Nanobody design against Gar1

The target is Gar1, a protein of the H/ACA RNA-protein complex, from a TACK group archaeon; the sequence may cover just one domain. The binder, a 124-residue nanobody, sits on a patch of strands and loops that mixes basic and hydrophobic side chains. All structures and outcomes here are computational predictions, assessed at the interface rather than measured.

Target sequence: MSPRLVFNWVIVAILRRIGKILSAVPSGHFLASAEHVPKLGTLLFSSSGKELGRVEDVLGPVSSPFLLVRPHSNSVLPGAQLFVKRGRASERRNKIG

Starting nanobody: QVQLVESGGGLVQAGGSLTLSCVASGRTDSIYTMGWFRQAPGKEREFVAAISWSSGSTNYADSVKGRFTISRDDAKNTVYLQMNSLKPEETAVYYCAASDFISPTTDEDFYDYWGQGTQVTVSS

Predicted complex (target, then binder):
């Protein structure tokens, strides 16, 4: 038996857009609009994968929800798009030898 | 780990009714939304309906509003799709899907868990 390529399962983080930053609020949190509402505690990222904060609360009517975001970064701009990371298993070829 | 098992598919005459069921098992405490998608032969999979476990909110594709009803049974970890006034073009494989998102989104990319599908055939 000759040496063979080994396939490994890898979790690939995929960014999915869920809304955008609207403004800072007096508590030091960010207010965001949401097209897709994640659960409380969900980490939010920029389009480049920078961790921006986490969902602390969901506010507003069901038809027009807002997220209250606890920031993990001081440089967040109104209008910036917000993403979640969605991991899924993927096969990645590795060469051994 | 969440497993989804669909049932209730079959053959029905146009204008008829069917009820689909989907039972969730495993680590279901992380699931906040369940829904149904369908794929007709030669077509892309499309959203049908979804329901939020946390809010009870529902969402329906425009093509099924007023004819299909999604509901849940928390005790059985089961979602139901009641399909009335079925049309031949609704012949498809129907898939149950689940998400940890609160909103009943129409975007399949937010559903991490999928069943194997159940065939619905609507004859004219």
């Amino acid at each position: 038996m000759s040496p063979r390529l080994v396939f490994n399962w890898v979790i690939v983080a995929i960014l999915r857009r869920i809304g955008k930053i609207l403004s800072a609020v007096p508590s030091g949190h960010f207010l965001a609009s949401a097209e897709h509402v994640p659960k409380l505690g969900t980490l939010l990222f920029s389009s480049s994968g920078k961790e921006l904060g986490r969902v602390e609360d969901v506010l507003g009517p069901v038809s027009s929800p807002f997220l209250l975001v606890r920031p993990h970064s001081n440089s967040v701009l109104p209008g910036a798009q917000l993403f979640v990371k969605r991991g899924r298993a993927s096969e990645r070829r590795n060469k051994i030898g | 780990q969440v497993q989804l098992v669909e049932s209730g598919g079959g053959l029905v005459q146009a204008g008829g009714s069917l009820t689909l069921s989907c039972v969730a098992s495993g680590r279901t405490d992380s699931i906040y939304t369940m829904g149904w998608f369908r794929q007709a032969p030669g077509k892309e999979r499309e959203f049908v309906a979804a329901i939020s476990w946390s809010s009870g909110s529902t969402n329906y594709a425009d093509s099924v509003k007023g004819r299909f009803t999604i509901s849940r049974d928390d005790a059985k970890n089961t979602v139901y799709l009641q399909m009335n006034s079925l049309k031949p073009e609704e012949t498809a494989v129907y898939y149950c899907a689940a998400s940890d998102f609160i909103s009943p989104t129409t975007d399949e990319d937010f559903y991490d868990y999928w069943g194997q599908g159940t065939q619905v055939t609507v004859s004219s």

Numbering is sequential along each chain, not by an antibody scheme. The target's strands contribute Arg16, Ile18, Val84 and Arg86 to the site, and a loop contributes His36, Val37, Pro38 and Lys39. The nanobody starts out engaging them almost entirely through CDR3. Each step edits the parent, meaning the best design so far. Edited residues are the binder's, and the residues they contact are the target's.

1. S99T and F110L are made together in CDR3. Ser99 has no steady contact, while Phe110 rests against Arg16, Ile18 and His36 and hydrogen-bonds to Arg86 through its backbone. The pair is predicted to make the binder more potent, and both edits are carried forward. Thr99 grazes Arg86, Leu110 retains Arg16 and His36, and the binder's Asp107 gains a salt bridge to the target's Arg16. A smaller residue at 110 may let the loop settle better, but this step cannot apportion the credit.

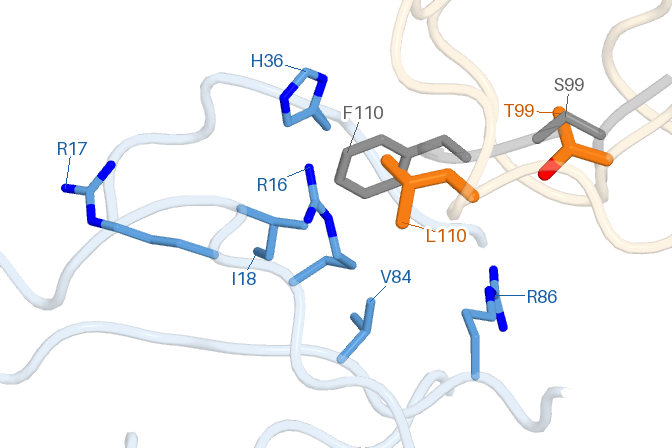
S99T and F110L near target Arg16, Ile18, His36 and Arg86, with old side chains in gray, new ones in orange and target residues in blue. Each close-up shows one of several predicted models, with close polar atoms joined by dashes; only those that persist from model to model count as bonds in the text.

2. D109Y and L110D come next. Asp109 forms salt bridges with Arg16 and Arg88, and Leu110 lies against Arg16 and His36. With both introduced, the binder is expected to be far weaker, so the parent stays. Tyr109 only brushes Arg86. Asp110 pairs with Arg16 but leaves His36, and the binder's Thr105 also loses its hydrogen bond to that histidine. New backbone hydrogen bonds, from binder residues 110 and 100 to target Arg86 and Lys39 respectively, apparently cannot make up for these losses.

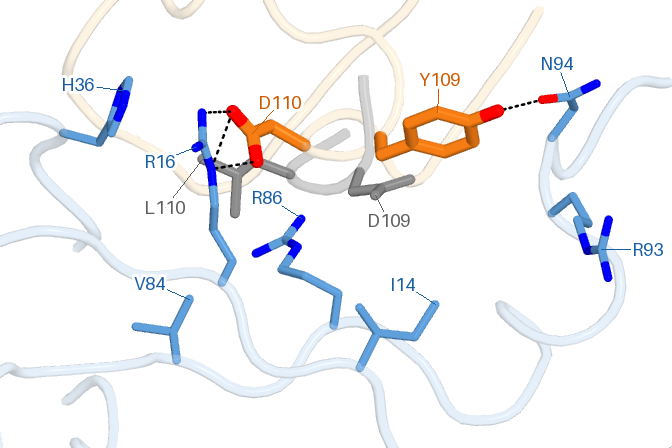
D109Y and L110D near target Arg16, His36 and Arg86.

3. T105S removes a methyl group from a CDR3 residue that hydrogen-bonds to His36. The variant is predicted to bind worse and is dropped. Ser105 makes the same hydrogen bond, so the contacts do not explain the loss. Threonine's branch may help hold the hydroxyl in place.

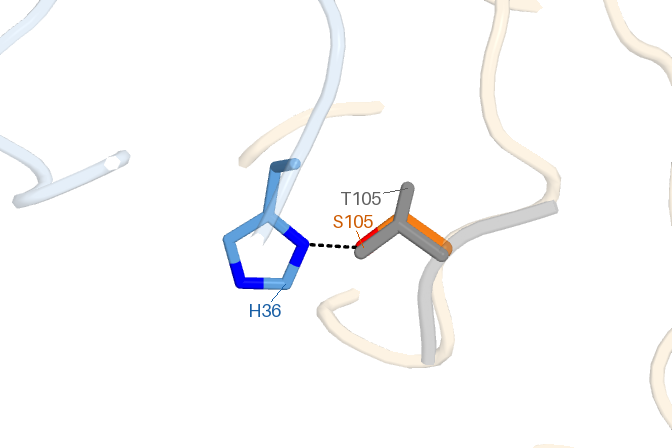
T105S beside target His36.

4. D109Y is tried alone, replacing the aspartate that pairs with Arg16 and Arg88. It is predicted to come out ahead of the parent and is carried forward. Tyr109 lies against both arginines, whose flat guanidinium groups and long chains can suit an aromatic ring. This also points to L110D, alone or in combination, as the problem in step 2.

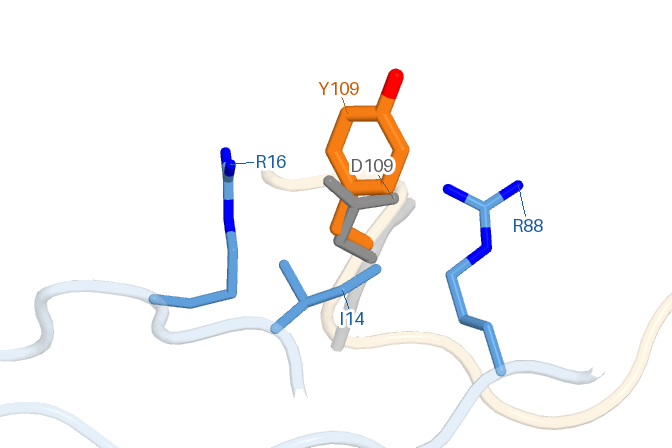
D109Y near target Ile14, Arg16 and Arg88.

5. Y113F takes the hydroxyl off a CDR3 tyrosine with no steady target contact. Predicted potency is about the same, and the parent is retained. Phe113 also stays clear of the target, so the hydroxyl probably matters little to the interface.

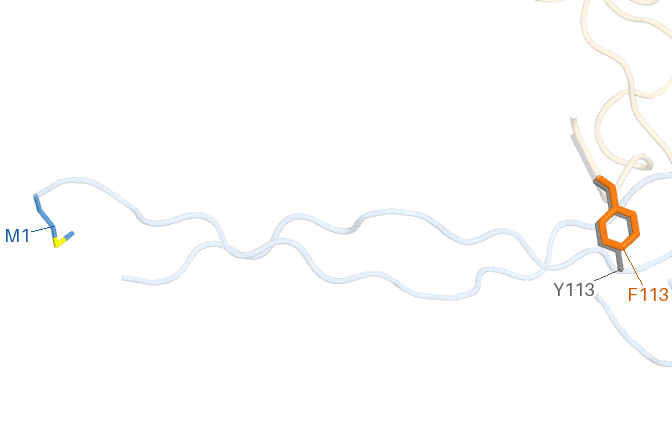
Y113F with target Met1.

6. L110I and D112V are combined. Leu110 touches Arg16 and His36, with a backbone hydrogen bond to Arg86 in this parent, and Asp112 forms a salt bridge with Arg86. Once they are introduced, the modelled binder becomes much weaker, and neither is kept. Ile110 holds only His36, and Val112 scarcely reaches Arg86. The lost charge pair, the earlier branching of isoleucine, or both could be responsible.

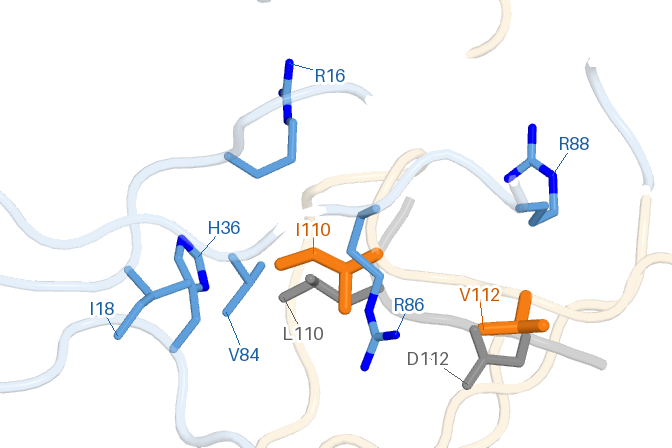
L110I and D112V near target Arg16, His36 and Arg86.

7. I102Y alters a CDR3 residue that pairs backbone to backbone with Val37 and lies along Val37, Pro38 and Lys39. The variant is predicted to bind better and becomes the parent. Tyr102 keeps all these contacts, extends to Leu40 and Val58, and hydrogen-bonds to the Leu40 backbone. The longer side chain seems to cover hydrophobic surface beyond isoleucine's reach while finding a partner for its hydroxyl.

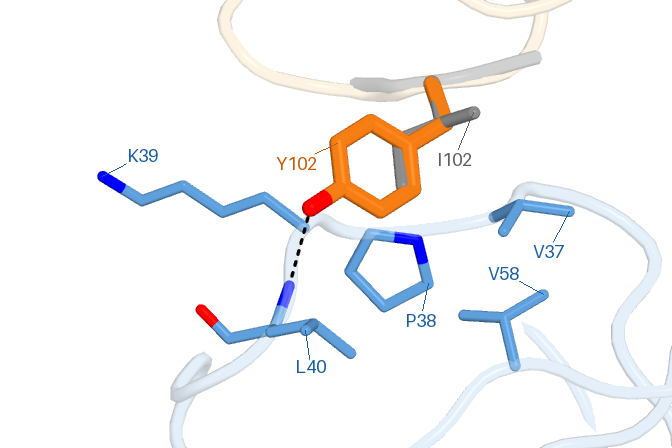
I102Y near target Val37, Pro38, Lys39, Leu40 and Val58.

8. D100Y replaces the CDR3 aspartate that forms salt bridges with both Lys39 and Arg86. It is predicted to finish far behind the parent and is discarded. Tyr100 touches both residues and hydrogen-bonds to Arg86, but cannot balance their charge. The binder's Tyr109 and Leu110 gain contact with target Arg86, while its Phe101 loses that arginine and its Tyr102 loses target Leu40. A small anion probably suits this spot between positive charges better than a ring.

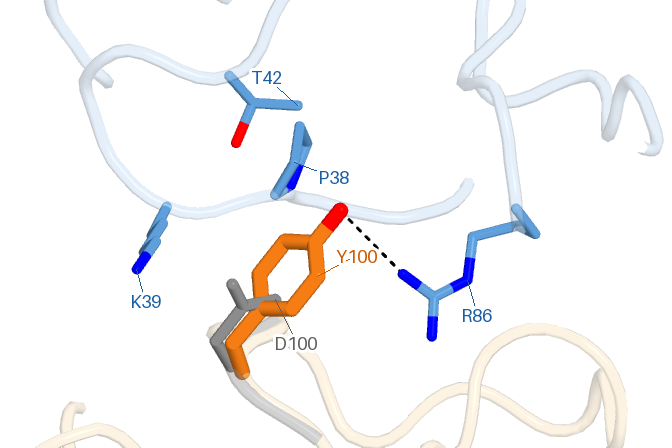
D100Y near target Lys39 and Arg86.

9. F101Y and T105N are made together. Phe101 nestles among Ile18, His36, Val37, Pro38, Val84 and Arg86, and Thr105 touches and hydrogen-bonds to His36. The pair is expected to leave the binder far less potent, so the parent stands. No reliable binding pose emerges. A hydroxyl may be unwelcome in the largely nonpolar pocket, or asparagine may fit His36 poorly; the two effects cannot be separated.

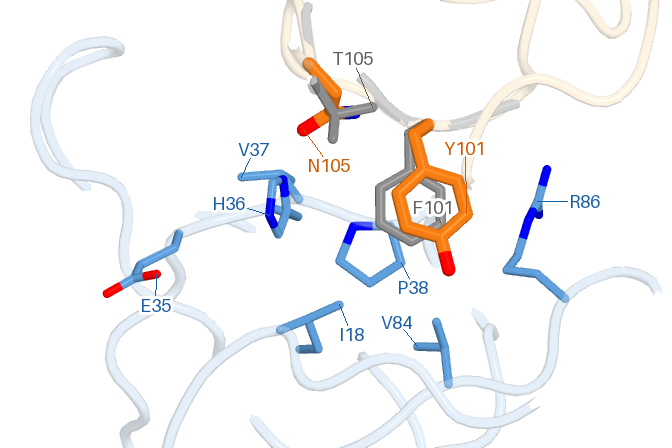
F101Y and T105N near target Ile18, His36, Pro38 and Val84.

10. D100R reverses the charge of the aspartate paired with Lys39 and Arg86. With it, the predicted binding becomes far weaker, and the edit is rejected. The model cannot place the nanobody with confidence. Repulsion from the basic residues is a likely cause and, together with step 8, suggests a need for negative charge here.

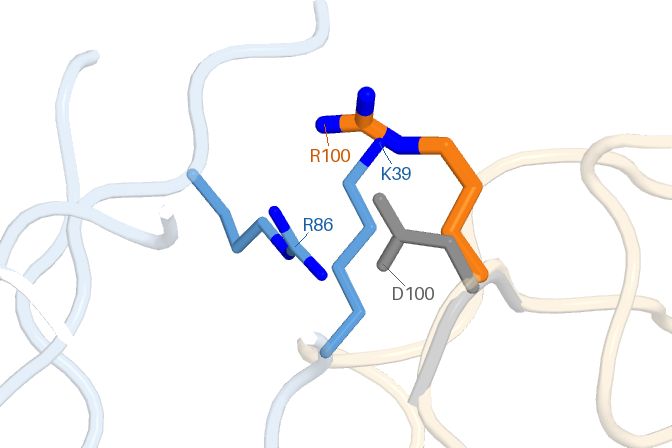
D100R laid onto the parent's pose, near target Lys39 and Arg86.

11. L110F restores the original residue where leucine contacts Arg16 and His36. The variant is predicted to bind worse and is dropped. Phe110 adds contacts with Ile18, Val84 and Arg86, yet the binder's Thr105 no longer rests against target His36. The ring may crowd the site despite touching more of it. This supports a contribution from F110L in step 1, although the background now differs.

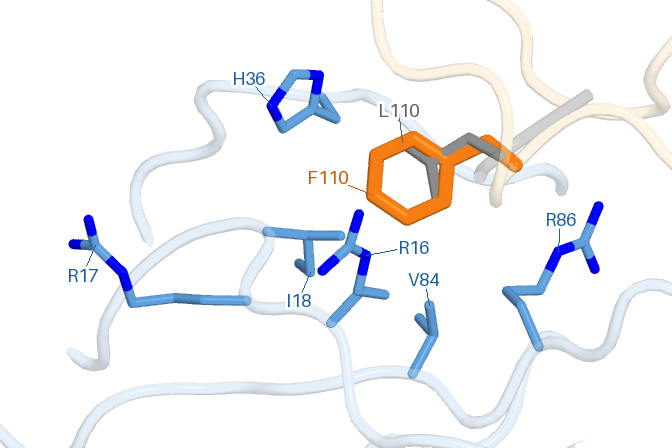
L110F near target Arg16, Ile18, His36, Val84 and Arg86.

12. Y111D changes a CDR3 tyrosine that only skims Arg88. It is predicted to fall far behind the parent and is not kept. The variant has no dependable pose, which so slight a contact does not explain. Tyr111 may support the shape of CDR3 itself.

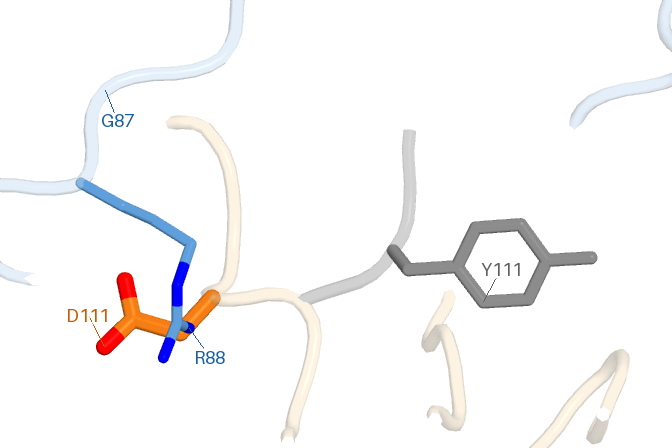
Y111D laid onto the parent's pose, near target Gly87 and Arg88.

13. D112W puts a large ring in place of the aspartate paired with Arg86. It is expected to render the binder less potent, and the parent is unchanged. The pose shifts: Trp112 and the binder's Tyr109 lie against target Arg86, while the binder's Asp100 and Phe101 lose their hold on it. As step 6 also hints, Asp112 may help position this arginine for its other partners.

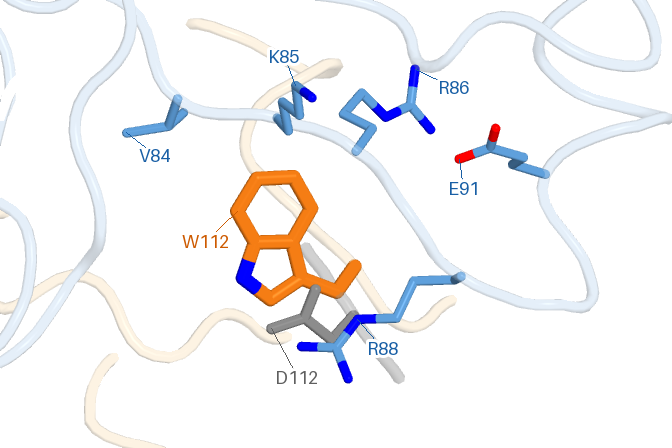
D112W near target Val84, Arg86 and Arg88.

14. L110Y again replaces the leucine against Arg16 and His36. Once it is introduced, the binder is predicted to be much weaker, so leucine stays. Tyr110 adds Ile18 and a hydrogen bond to the Arg17 backbone, but the binder's Thr105 loses its packing against target His36, as it does with phenylalanine. Rings appear too bulky here.

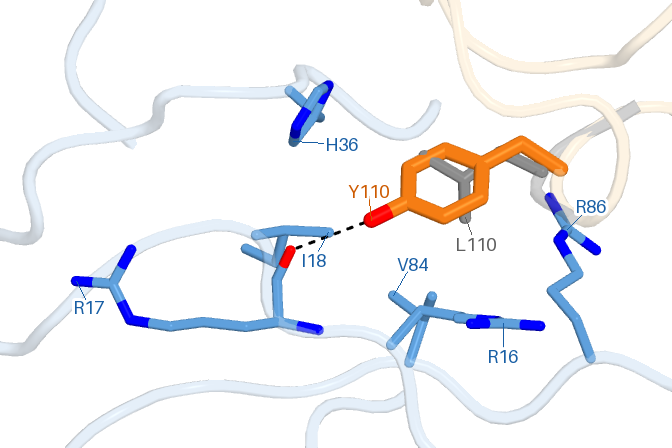
L110Y near target Arg16, Arg17, Ile18 and His36.

15. S55G removes a CDR2 side chain that brushes Val62. The variant shows no real predicted gain or loss and is not adopted. Gly55 has no steady contact, suggesting that the serine contributes little.

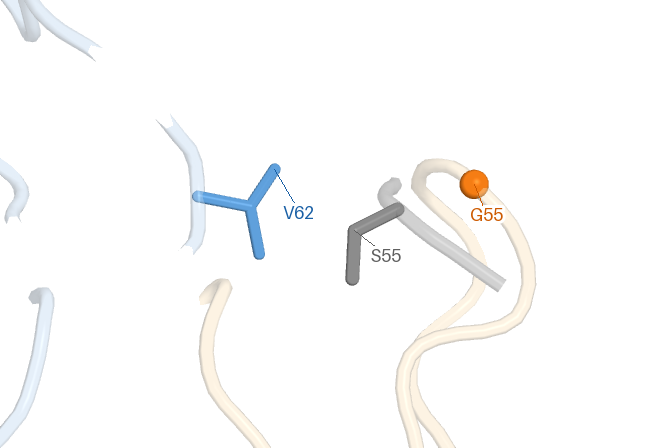
S55G near target Val62.

16. S57H enlarges another CDR2 serine in light contact with Val62. It is expected to come out level with the parent, which is retained. His57 settles against Val62, but this contact at the rim seems to add little.

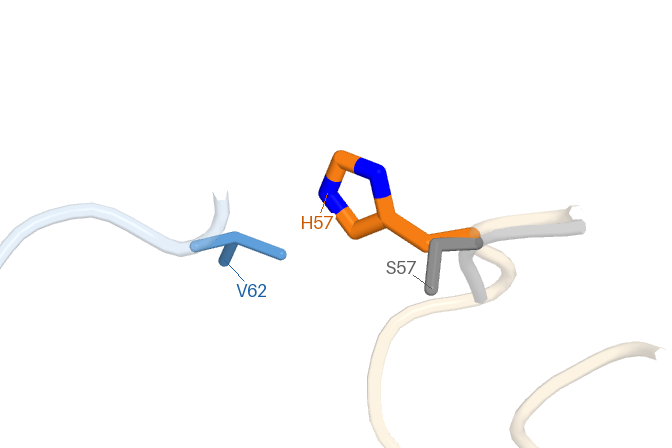
S57H near target Val62.

17. S103Y changes a CDR3 serine that touches Val37 and hydrogen-bonds to its backbone. It is predicted to make the binder far less potent and is discarded. Tyr103 contacts Val37, Val62 and Pro65, but the hydrogen bond is gone. A short hydroxyl side chain probably fastens the two loops together in a way the ring cannot.

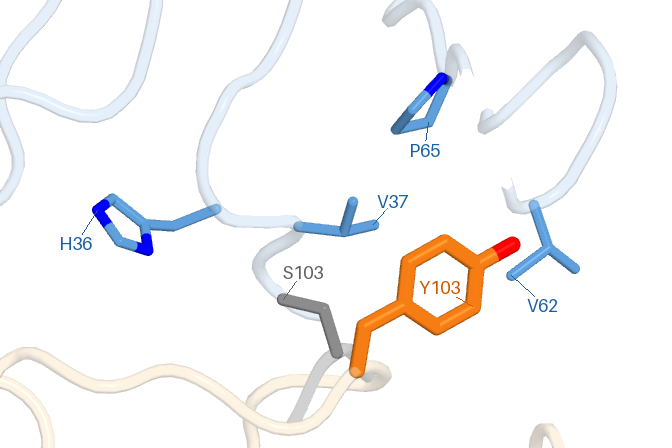
S103Y near target Val37, Val62 and Pro65.

18. Y109F removes the hydroxyl from the tyrosine lying against Arg16. The modelled binder becomes neither tighter nor weaker, and tyrosine stays. Phe109 makes the same contact, so the ring is probably what counts.

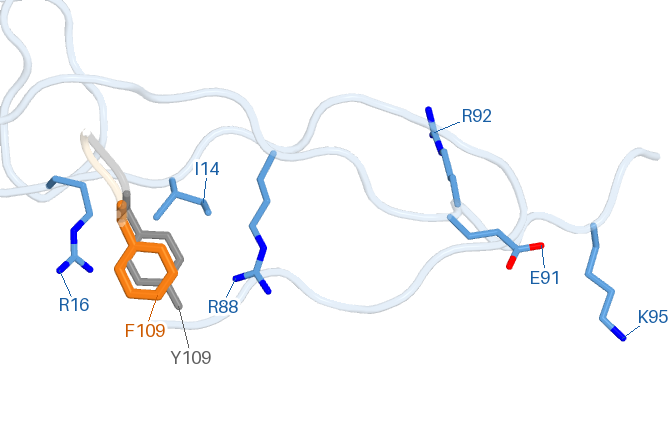
Y109F near target Arg16 and Arg88.

The best design is the one from step 7, carrying S99T, I102Y, D109Y and F110L. It has a confidently modelled interface and is predicted to bind far better than the start.

Final nanobody: QVQLVESGGGLVQAGGSLTLSCVASGRTDSIYTMGWFRQAPGKEREFVAAISWSSGSTNYADSVKGRFTISRDDAKNTVYLQMNSLKPEETAVYYCAATDFYSPTTDEYLYDYWGQGTQVTVSS

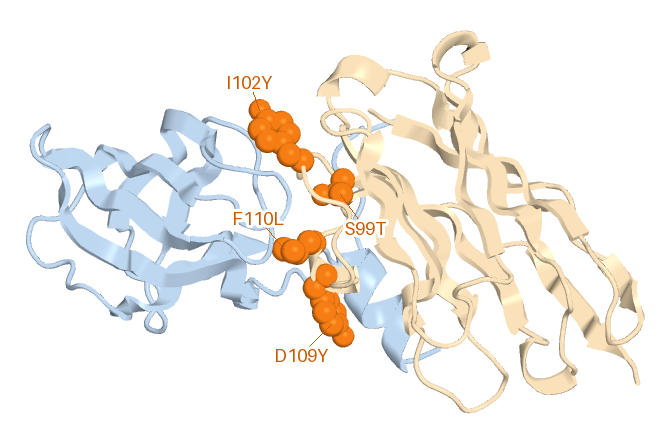
The final complex, with the target in pale blue, the binder in pale orange and side chains that differ from the start as orange spheres.

Against this target, the predictions favor a CDR3 that covers the hydrophobic patch and meets the basic residues around it. At the center, the binder's Phe101 fills the pocket around target Ile18, Pro38 and Val84. Tyrosine at binder position 102 reaches target Leu40 and Val58, while the small hydroxyl residues Ser103 and Thr105 hold the target's Val37 backbone and His36. Acids are favored at binder positions 100 and 112, facing target Lys39 and Arg86. Target Arg16 is served by the binder's Asp107, an aromatic ring at 109 and leucine at 110.

The predictions argue against removing the acids at binder positions 100 and 112, putting rings at 103 or 110, or exchanging Tyr111 for aspartate. The edits tried at 55, 57 and 113 make little difference. Extra contacts tend not to pay when they cost an existing salt bridge to target Arg86 or loosen the hold on His36 and Val37.